# Editing a minibinder against a bacterial SnoaL-like protein

The target is a bacterial SnoaL-like domain-containing protein, possibly one domain of a longer chain. Its site combines a helix, strands and loops, with hydrophobic side chains lying among polar and charged ones.

Target sequence: MNNIQAKQFIDALYTAVDNKDLNFLEGVLADNVKFRIGNYPLIDNKAAVLDANRQFFSSIHSMSHRIDKISHTSNTLWCNGSVDYVRLDGSEHSANFATQLTIEQQKIVDYLVYADLSEL

Starting binder, 71 residues: NNDSKMAQAILAFLLFIMRLMMPKKDPKKLKKAKEILKELKEAMKDPNMSEAEAKKLFKEKLERYKKIVIQ

Predicted starting complex, target first:
């Protein structure tokens, strides 16, 4: 995977996440995906990860990601950036994050988000 | 055990969801939301909760929390 392909994949993923697009996630997640946000416990199966993301999407009004940097080595992609959230009551907060994606057979097998959740 | 670890993961995720939904603008709603968070934190102290019990608690607490936040 070259840098252009890595950027295109990460941009497509975060566009889908910003649109709360569960069909995109179902298409790109491996059956054995490992998902984690911050220090919360790891979720290690596709159905549970989809359900967790469905609950997450229904719990916020909107989100908008900005990707600052992307790098990759072999099948491991990294990005960092920030995300702006609007809560259901209209209040806002922002978080800095970094994400590791590990890709096998064109599917995400690691989806590990290292986010600053201190302002929640 | 594995069942108890899954229960704790379910409750930890509920805590995350509740923090995302925290009603920051209305002090009366905030107080009520924090009471439900306290109930959840007490439930998380049970090392023997089953996965089935955690899923039931998840649904019950989240439904109550949403009624406070969205009303």
């Amino acid at each position: 995977m070259n840098n252009i392909q890595a950027k295109q994949f990460i941009d497509a993923l975060y566009t889908a996440v910003d649109n709360k697009d569960l069909n995109f996630l179902e298409g790109v997640l491996a059956d054995n995906v490992k998902f984690r946000i911050g220090n919360y416990p790891l979720i290690d199966n596709k159905a549970a990860v989809l359900d967790a993301n469905r609950q997450f999407f229904s719990s916020i009004h909107s989100m908008s990601h900005r990707i600052d940097k992307i790098s990759h080595t072999s099948n491991t992609l990294w990005c960092n950036g920030s995300v702006d959230y609007v809560r259901l009551d209209g209040s806002e907060h922002s978080a800095n994050f970094a994400t590791q994606l590990t890709i096998e057979q064109q599917k995400i097998v690691d989806y590990l988000v290292y986010a600053d959740l201190s302002e929640l | 055990n594995n069942d108890s670890k899954m229960a704790q993961a379910i409750l930890a995720f509920l805590l995350f969801i509740m923090r995302l939904m925290m009603p920051k603008k209305d002090p009366k709603k905030l107080k009520k939301a924090k009471e439900i968070l306290k109930e959840l934190k007490e439930a998380m102290k049970d090392p023997n909760m089953s996965e089935a019990e955690a899923k039931k608690l998840f649904k019950e607490k989240l439904e109550r929390y949403k009624k406070i936040v969205i009303q």

None of these binders has been made or assayed; all structures and effects on binding are predictions. Each trial edits the reference, the best design so far. Edited residues belong to the binder, and the residues they touch belong to the target.

## Methionine 22 to tryptophan

What happens when Met22, a binder loop residue grazing the target's Arg87 and Asp89, becomes tryptophan?

The edit is expected to reduce affinity sharply. Trp22 finds no steady partner, and the binder's nearby Lys24 loses contacts with Arg87 and Asp89, suggesting that the bulky ring disturbs the loop.

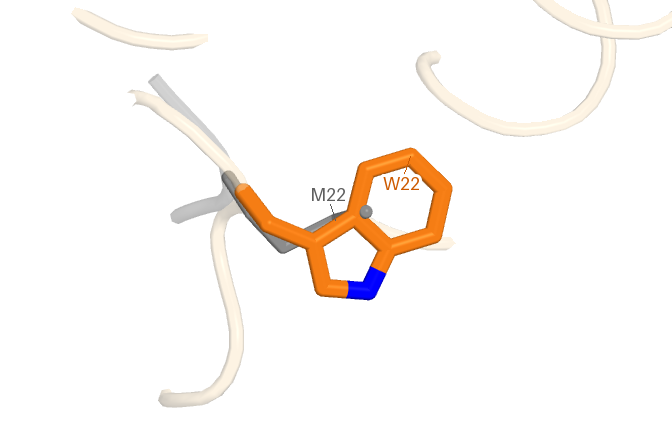
Methionine 22 to tryptophan, with the old side chain gray and the new orange; target residues, blue in close-ups, are too distant to appear. Dashes in these pictures mark polar contacts in a single prediction; some don't hold up in repeat predictions, and the text doesn't count them.

## Lysine 55 to leucine

Lys55, in the binder's third helix, has no steady target contact, so does leucine matter here?

It is computed to be very unfavorable. Leu55 also lacks a partner. The binder's Ile17 leaves Ser59 and its Met21 leaves Leu88, but the contacts offer no clear cause.

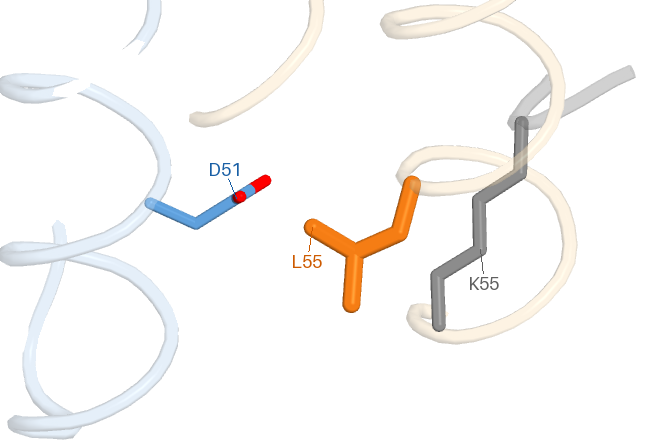
Lysine 55 to leucine, near the target's Asp51.

## Phenylalanine 16 to arginine

Phe16, in the first helix, sits against Ile37, Tyr40, Phe56, Leu117 and Leu120. How does arginine fare?

A large loss of affinity is expected, and the binder cannot be placed reliably. Burying a charge among these hydrophobic side chains is probably costly.

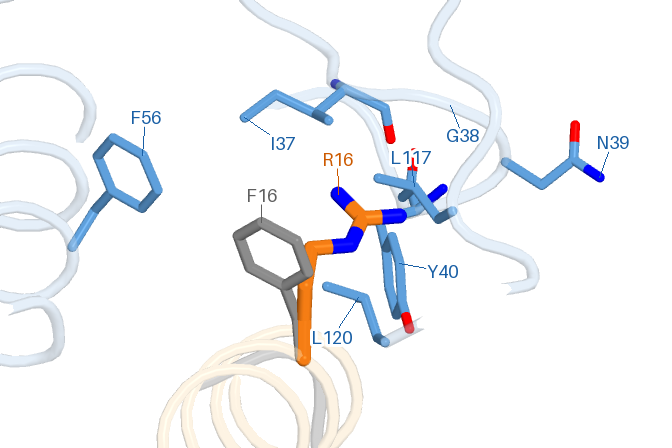
Phenylalanine 16 to arginine, overlaid on the earlier pose, with the target's Ile37, Tyr40, Phe56, Leu117 and Leu120.

## Isoleucine 17 to histidine

What if neighboring Ile17, which rests on Gln55, Phe56 and Ser59, becomes histidine?

This is computed to be strongly unfavorable, leaving the binding position uncertain. A polar ring likely suits Phe56 less well than a branched hydrocarbon does.

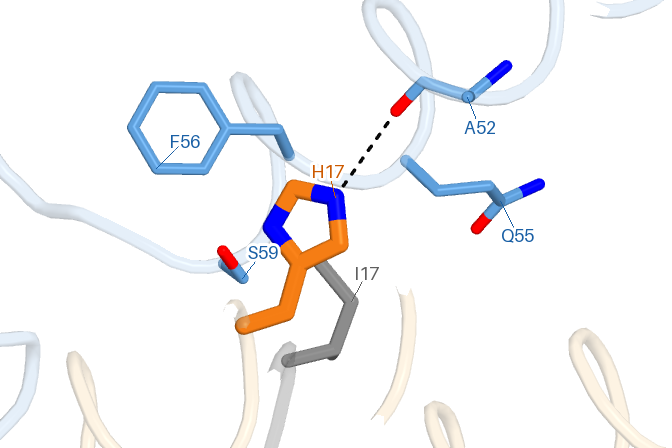
Isoleucine 17 to histidine, with the target's Ala52, Gln55, Phe56 and Ser59.

## Alanine 9 to serine, alanine 12 to glycine, leucine 20 to valine, methionine 22 to histidine

Both alanines meet Pro41, Leu20 touches Phe56 and Ile60, and Met22 brushes Arg87 and Asp89. What do these edits do together?

They are expected to reduce affinity greatly, and no dependable arrangement emerges. Lost hydrophobic surface or a glycine-loosened helix could be responsible, but no edit is isolated.

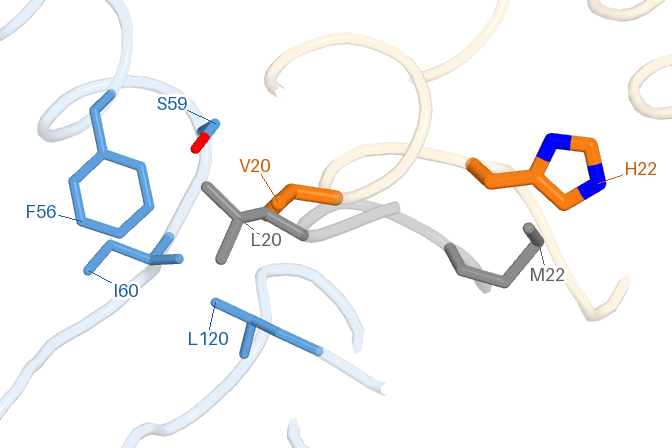
Leucine 20 to valine and methionine 22 to histidine, with the target's Phe56, Ser59, Ile60 and Leu120.

## Asparagine 2 to tyrosine, methionine 6 to glutamine, lysine 55 to leucine, phenylalanine 58 to methionine

Asn2 and Met6, early in the first helix, have no steady partners, nor does Lys55; Phe58, in the third helix, touches Gln55. What follows from changing all four?

The set is expected to enhance affinity and becomes the reference. Tyr2 hydrogen-bonds to Asp44 and Asn45, Gln6 skims that same target loop, Leu55 grazes Ala48 and Asp51, and Met58 contacts Ala52 and Gln55.

Engaging the polar loop plausibly helps, though no edit can take sole credit. Leu55 fared badly alone, so either its effect depends on context or the others outweigh it.

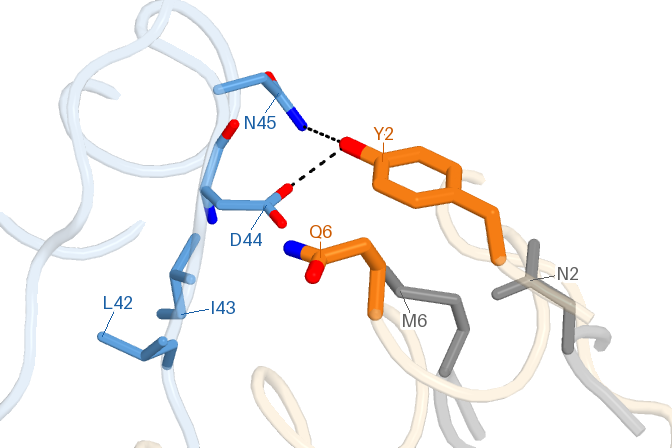
Methionine 6 to glutamine and asparagine 2 to tyrosine, with the target's Leu42, Ile43, Asp44 and Asn45.

## Leucine 15 to isoleucine, arginine 19 to asparagine, glutamate 51 to aspartate, lysine 59 to arginine

In the first helix, Leu15 touches Tyr40, while Arg19 hydrogen-bonds to it and touches Leu120. In the third, Glu51 hydrogen-bonds to Asn45 and Lys59 meets Gln55. How do the replacements compare?

They are computed to be highly unfavorable. Ile15 only brushes Tyr40, Asn19 keeps just Leu120, and Asp51 and Arg59 lack steady partners. Shorter reach may contribute, but the blame cannot be divided.

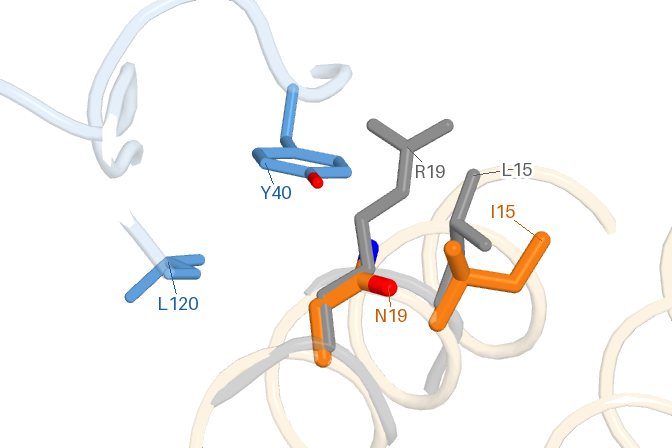
Arginine 19 to asparagine and leucine 15 to isoleucine, with the target's Tyr40 and Leu120.

## Phenylalanine 16 to tyrosine

What does adding a hydroxyl do to Phe16, now nestled against Ile37, Tyr40, Phe56 and Leu117?

Affinity is expected to fall steeply. Tyr16 hydrogen-bonds to the backbone of Leu117 but leaves Ile37 and Phe56. As with arginine, polarity seems to keep the side chain from settling into this hydrophobic patch.

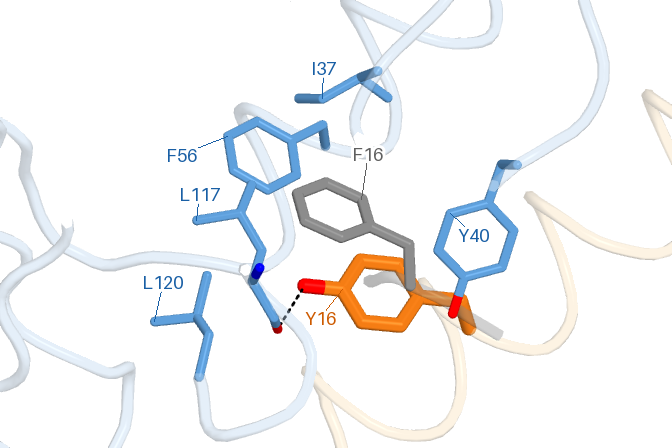
Phenylalanine 16 to tyrosine, with the target's Ile37, Tyr40, Phe56, Leu117 and Leu120.

## Tyrosine 2 to leucine, phenylalanine 16 to tyrosine, isoleucine 17 to valine, glutamate 51 to aspartate

Tyr2 bonds to Asp44 and Asn45, Phe16 occupies the hydrophobic patch, Ile17 touches Phe56, and Glu51 bonds to Asn45. Where does this combination lead?

The computed effect is very unfavorable. Leu2 merely grazes Ala48, Tyr16 again misses Ile37 and Phe56, Val17 retains Phe56, and the binder's Asp51 loses its partner. A new salt bridge from the binder's Lys59 to the target's Asp51 does not compensate. Tyr16 alone might account for the loss.

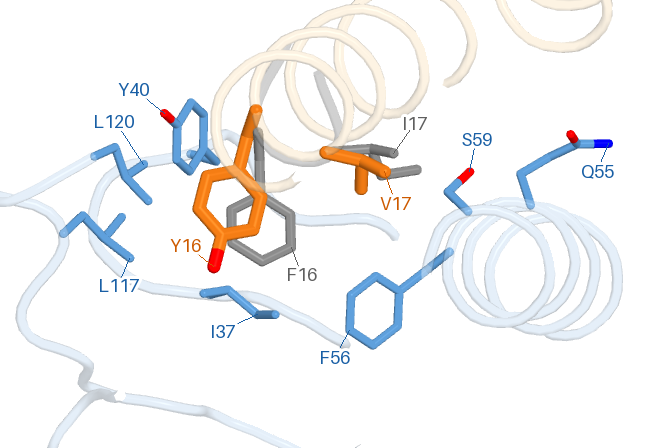
Phenylalanine 16 to tyrosine and isoleucine 17 to valine, with target residues including Ile37, Tyr40, Phe56 and Leu117.

## Glutamine 6 to lysine, isoleucine 10 to threonine, leucine 55 to asparagine, lysine 66 to arginine

Gln6 skims the loop around Asp44, Ile10 grazes Ile43 and Ala48, and Leu55 brushes Ala48 and Asp51. Lys66, in the third helix, bonds to Ser58 and touches Leu88. What is the joint effect?

A major reduction in affinity is expected. Arg66 bonds to Ser58's side chain and backbone, but the other new residues lose contact, and the binder's Tyr2 lets go of Asp44 and Asn45. That end of the interface appears to loosen.

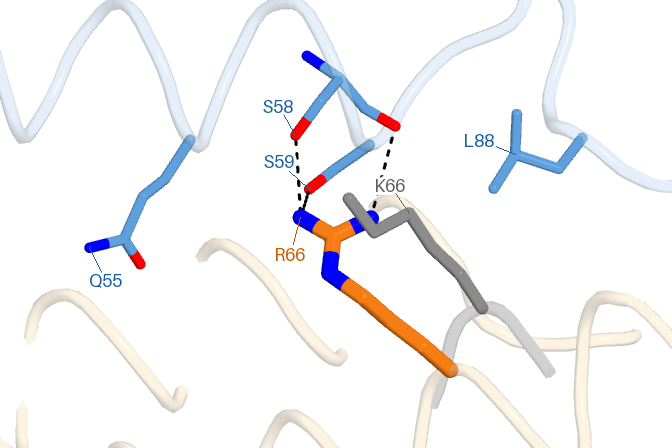
Lysine 66 to arginine, with the target's Gln55, Ser58, Ser59 and Leu88.

## Glutamate 51 to leucine

What happens when Glu51, hydrogen-bonded to Asn45, becomes nonpolar?

The edit is computed to be favorable and joins the reference. Leu51 rests on Ala48, while the binder's Gln6 settles against Ile43 and Asp44. Leucine likely suits alanine's methyl group, and removing a negative charge near an acidic stretch of the target may also help.

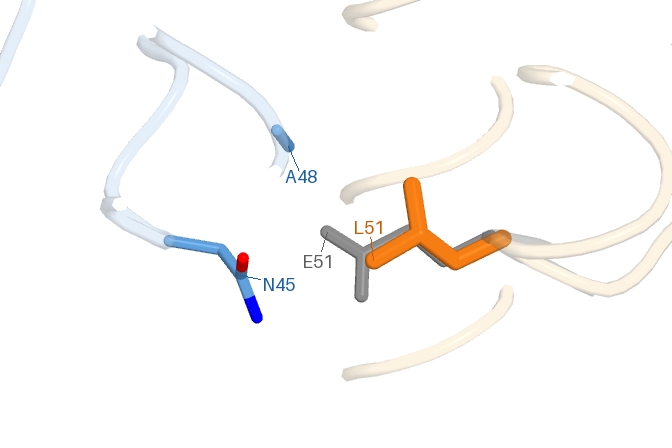
Glutamate 51 to leucine, with the target's Asn45 and Ala48.

## Phenylalanine 13 to methionine

Phe13, in the first helix, lies against Phe35, Ile43, Ala52 and Phe56. How does a flexible hydrophobic chain compare?

It is expected to reduce affinity substantially. Met13 keeps the other partners and adds Ile37, but loses Phe56. A rigid ring probably fills the space between the target's phenylalanines better.

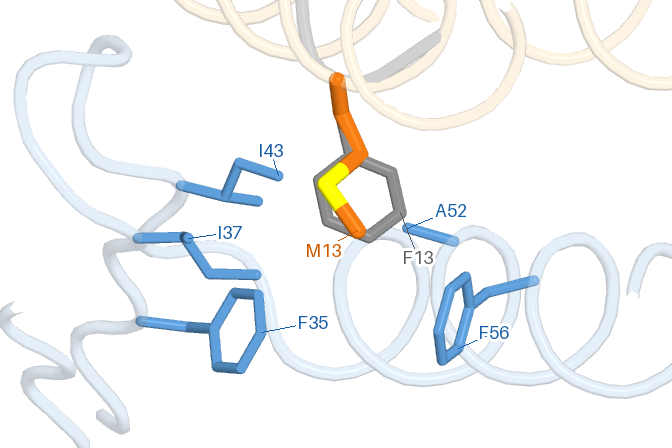
Phenylalanine 13 to methionine, with the target's Phe35, Ile37, Ile43, Ala52 and Phe56.

## Valine 69 to glutamate

What does glutamate do in place of Val69, which touches Leu88 and Asp89 from the end of the third helix?

It is computed to be strongly unfavorable. Glu69 has no steady contact, and the binder's Phe13 slips off Phe35 and Ile43. The acid may be repelled by Asp89 and is a poor match for Leu88.

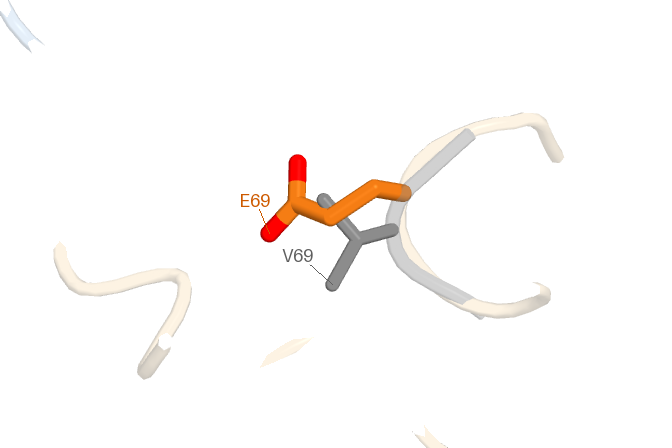
Valine 69 to glutamate, with the old binder overlaid on the new pose and no target residue near enough to draw.

## Isoleucine 10 to tyrosine

Ile10, in the first helix, now sits on Ile43 and Ala48. What comes of a larger, aromatic residue?

Expected affinity drops far below the reference. Tyr10 trades those partners for Ala52 and the target's Asp51, with which it hydrogen-bonds. The new bond apparently cannot repay the lost hydrophobic fit.

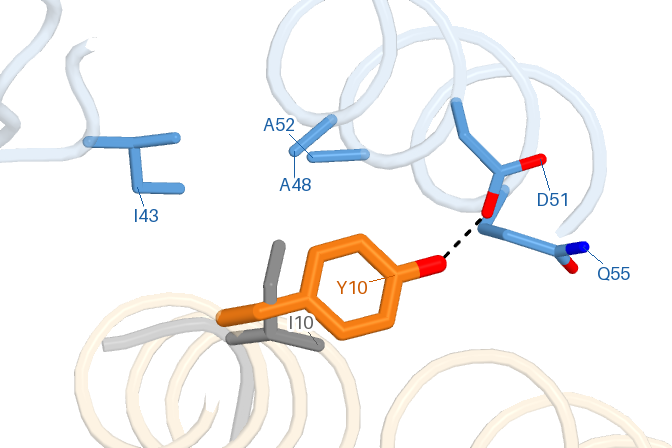
Isoleucine 10 to tyrosine, with target residues including Ile43, Ala48, Asp51 and Ala52.

## Leucine 62 to valine

Leu62, in the third helix, leans on Gln55. What does shortening it do?

The edit is expected to enhance affinity and is carried forward. Val62 only lightly touches Gln55, Ser58 and Ser59, while the binder's Phe13 gains Ile37. A smaller residue might ease the fit, though the contacts do not clearly explain the gain.

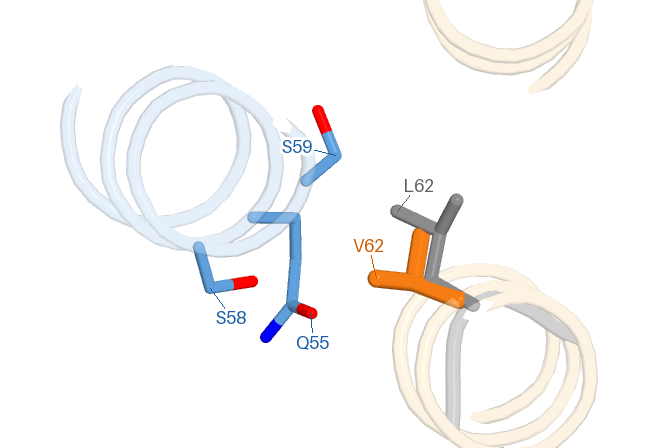
Leucine 62 to valine, with the target's Gln55, Ser58 and Ser59.

## Leucine 57 to isoleucine

Does it matter if Leu57, a third-helix residue without a steady target partner, becomes isoleucine?

The computed effect is neutral, so the reference stands. Ile57 likewise stays off the target and preserves the hydrophobic character.

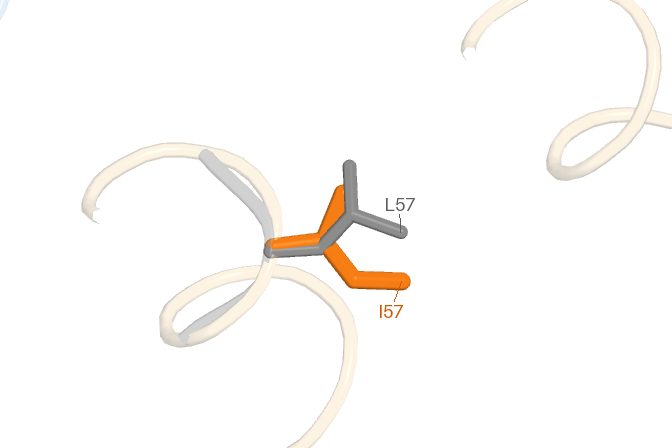
Leucine 57 to isoleucine, with no target residue close enough to show.

## Alanine 7 to glycine

What if Ala7, in the first helix and without steady target contact, loses its methyl group?

Expected affinity is about unchanged, and alanine stays. Gly7 has no partner either, and any added flexibility seems tolerated.

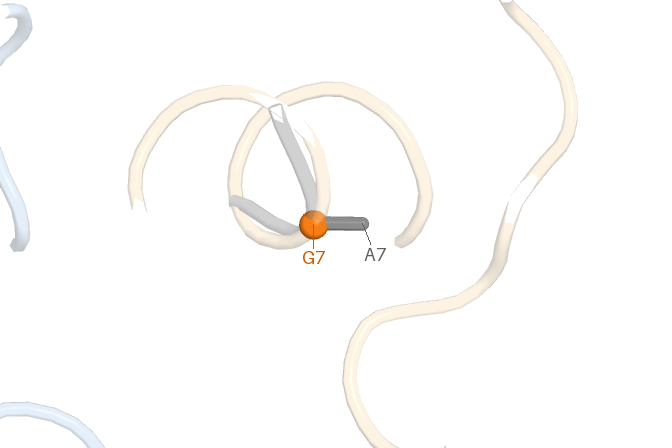
Alanine 7 to glycine, with no target residue within drawing range.

## Arginine 19 to lysine

How does lysine compare with Arg19, which hydrogen-bonds to Tyr40?

The swap is computed to make little difference and is not kept. Lys19 just grazes Tyr40 and Leu120, suggesting that the hydrogen bond is dispensable, at least with a long, positive side chain here.

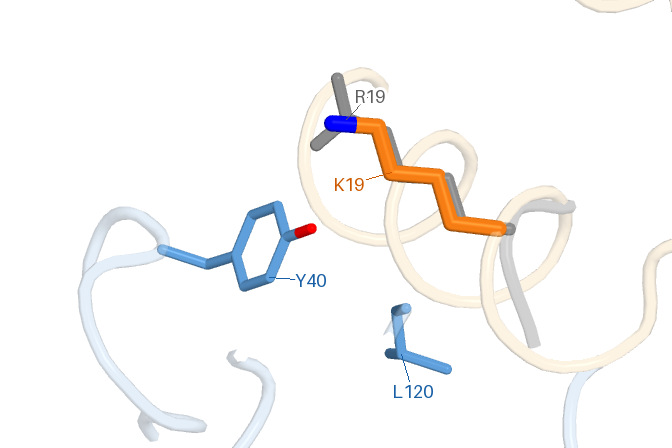
Arginine 19 to lysine, with the target's Tyr40 and Leu120.

## The resulting design

The best design carries Tyr2, Gln6, Leu51, Leu55, Met58 and Val62. It is expected to bind far more strongly than the starting design, and its interface is modelled with confidence.

Final sequence: NYDSKQAQAILAFLLFIMRLMMPKKDPKKLKKAKEILKELKEAMKDPNMSLAEALKLMKEKVERYKKIVIQ

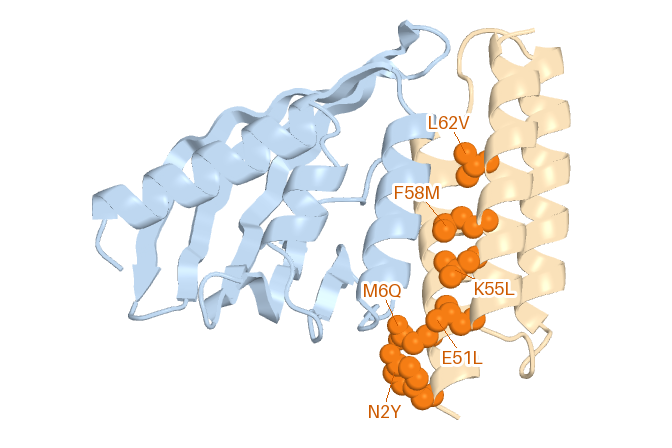
The final complex, with the target pale blue, the binder pale orange and side chains that differ from the start as orange spheres.

## What does this target want from a binder?

The predictions favor a hydrophobic first-helix face, with phenylalanines at binder positions 13 and 16 against the patch around the target's Ile37 and Phe56. Isoleucines at 10 and 17 flank them, and Leu20 extends the face. Tyr2 and Gln6 hydrogen-bond to the target's Asp44 loop, although their separate contributions are unknown.

In the binder's third helix, the predictions favor leucine at 51 against Ala48, compact valine at 62, and valine at 69 beside Leu88. Position 19 accepts arginine or lysine.

They disfavor polar groups at binder positions 16 and 17, methionine at 13, bulky rings at 10 and 22, and glutamate at 69. At this site, a new hydrogen bond is not predicted to make up for lost hydrophobic packing.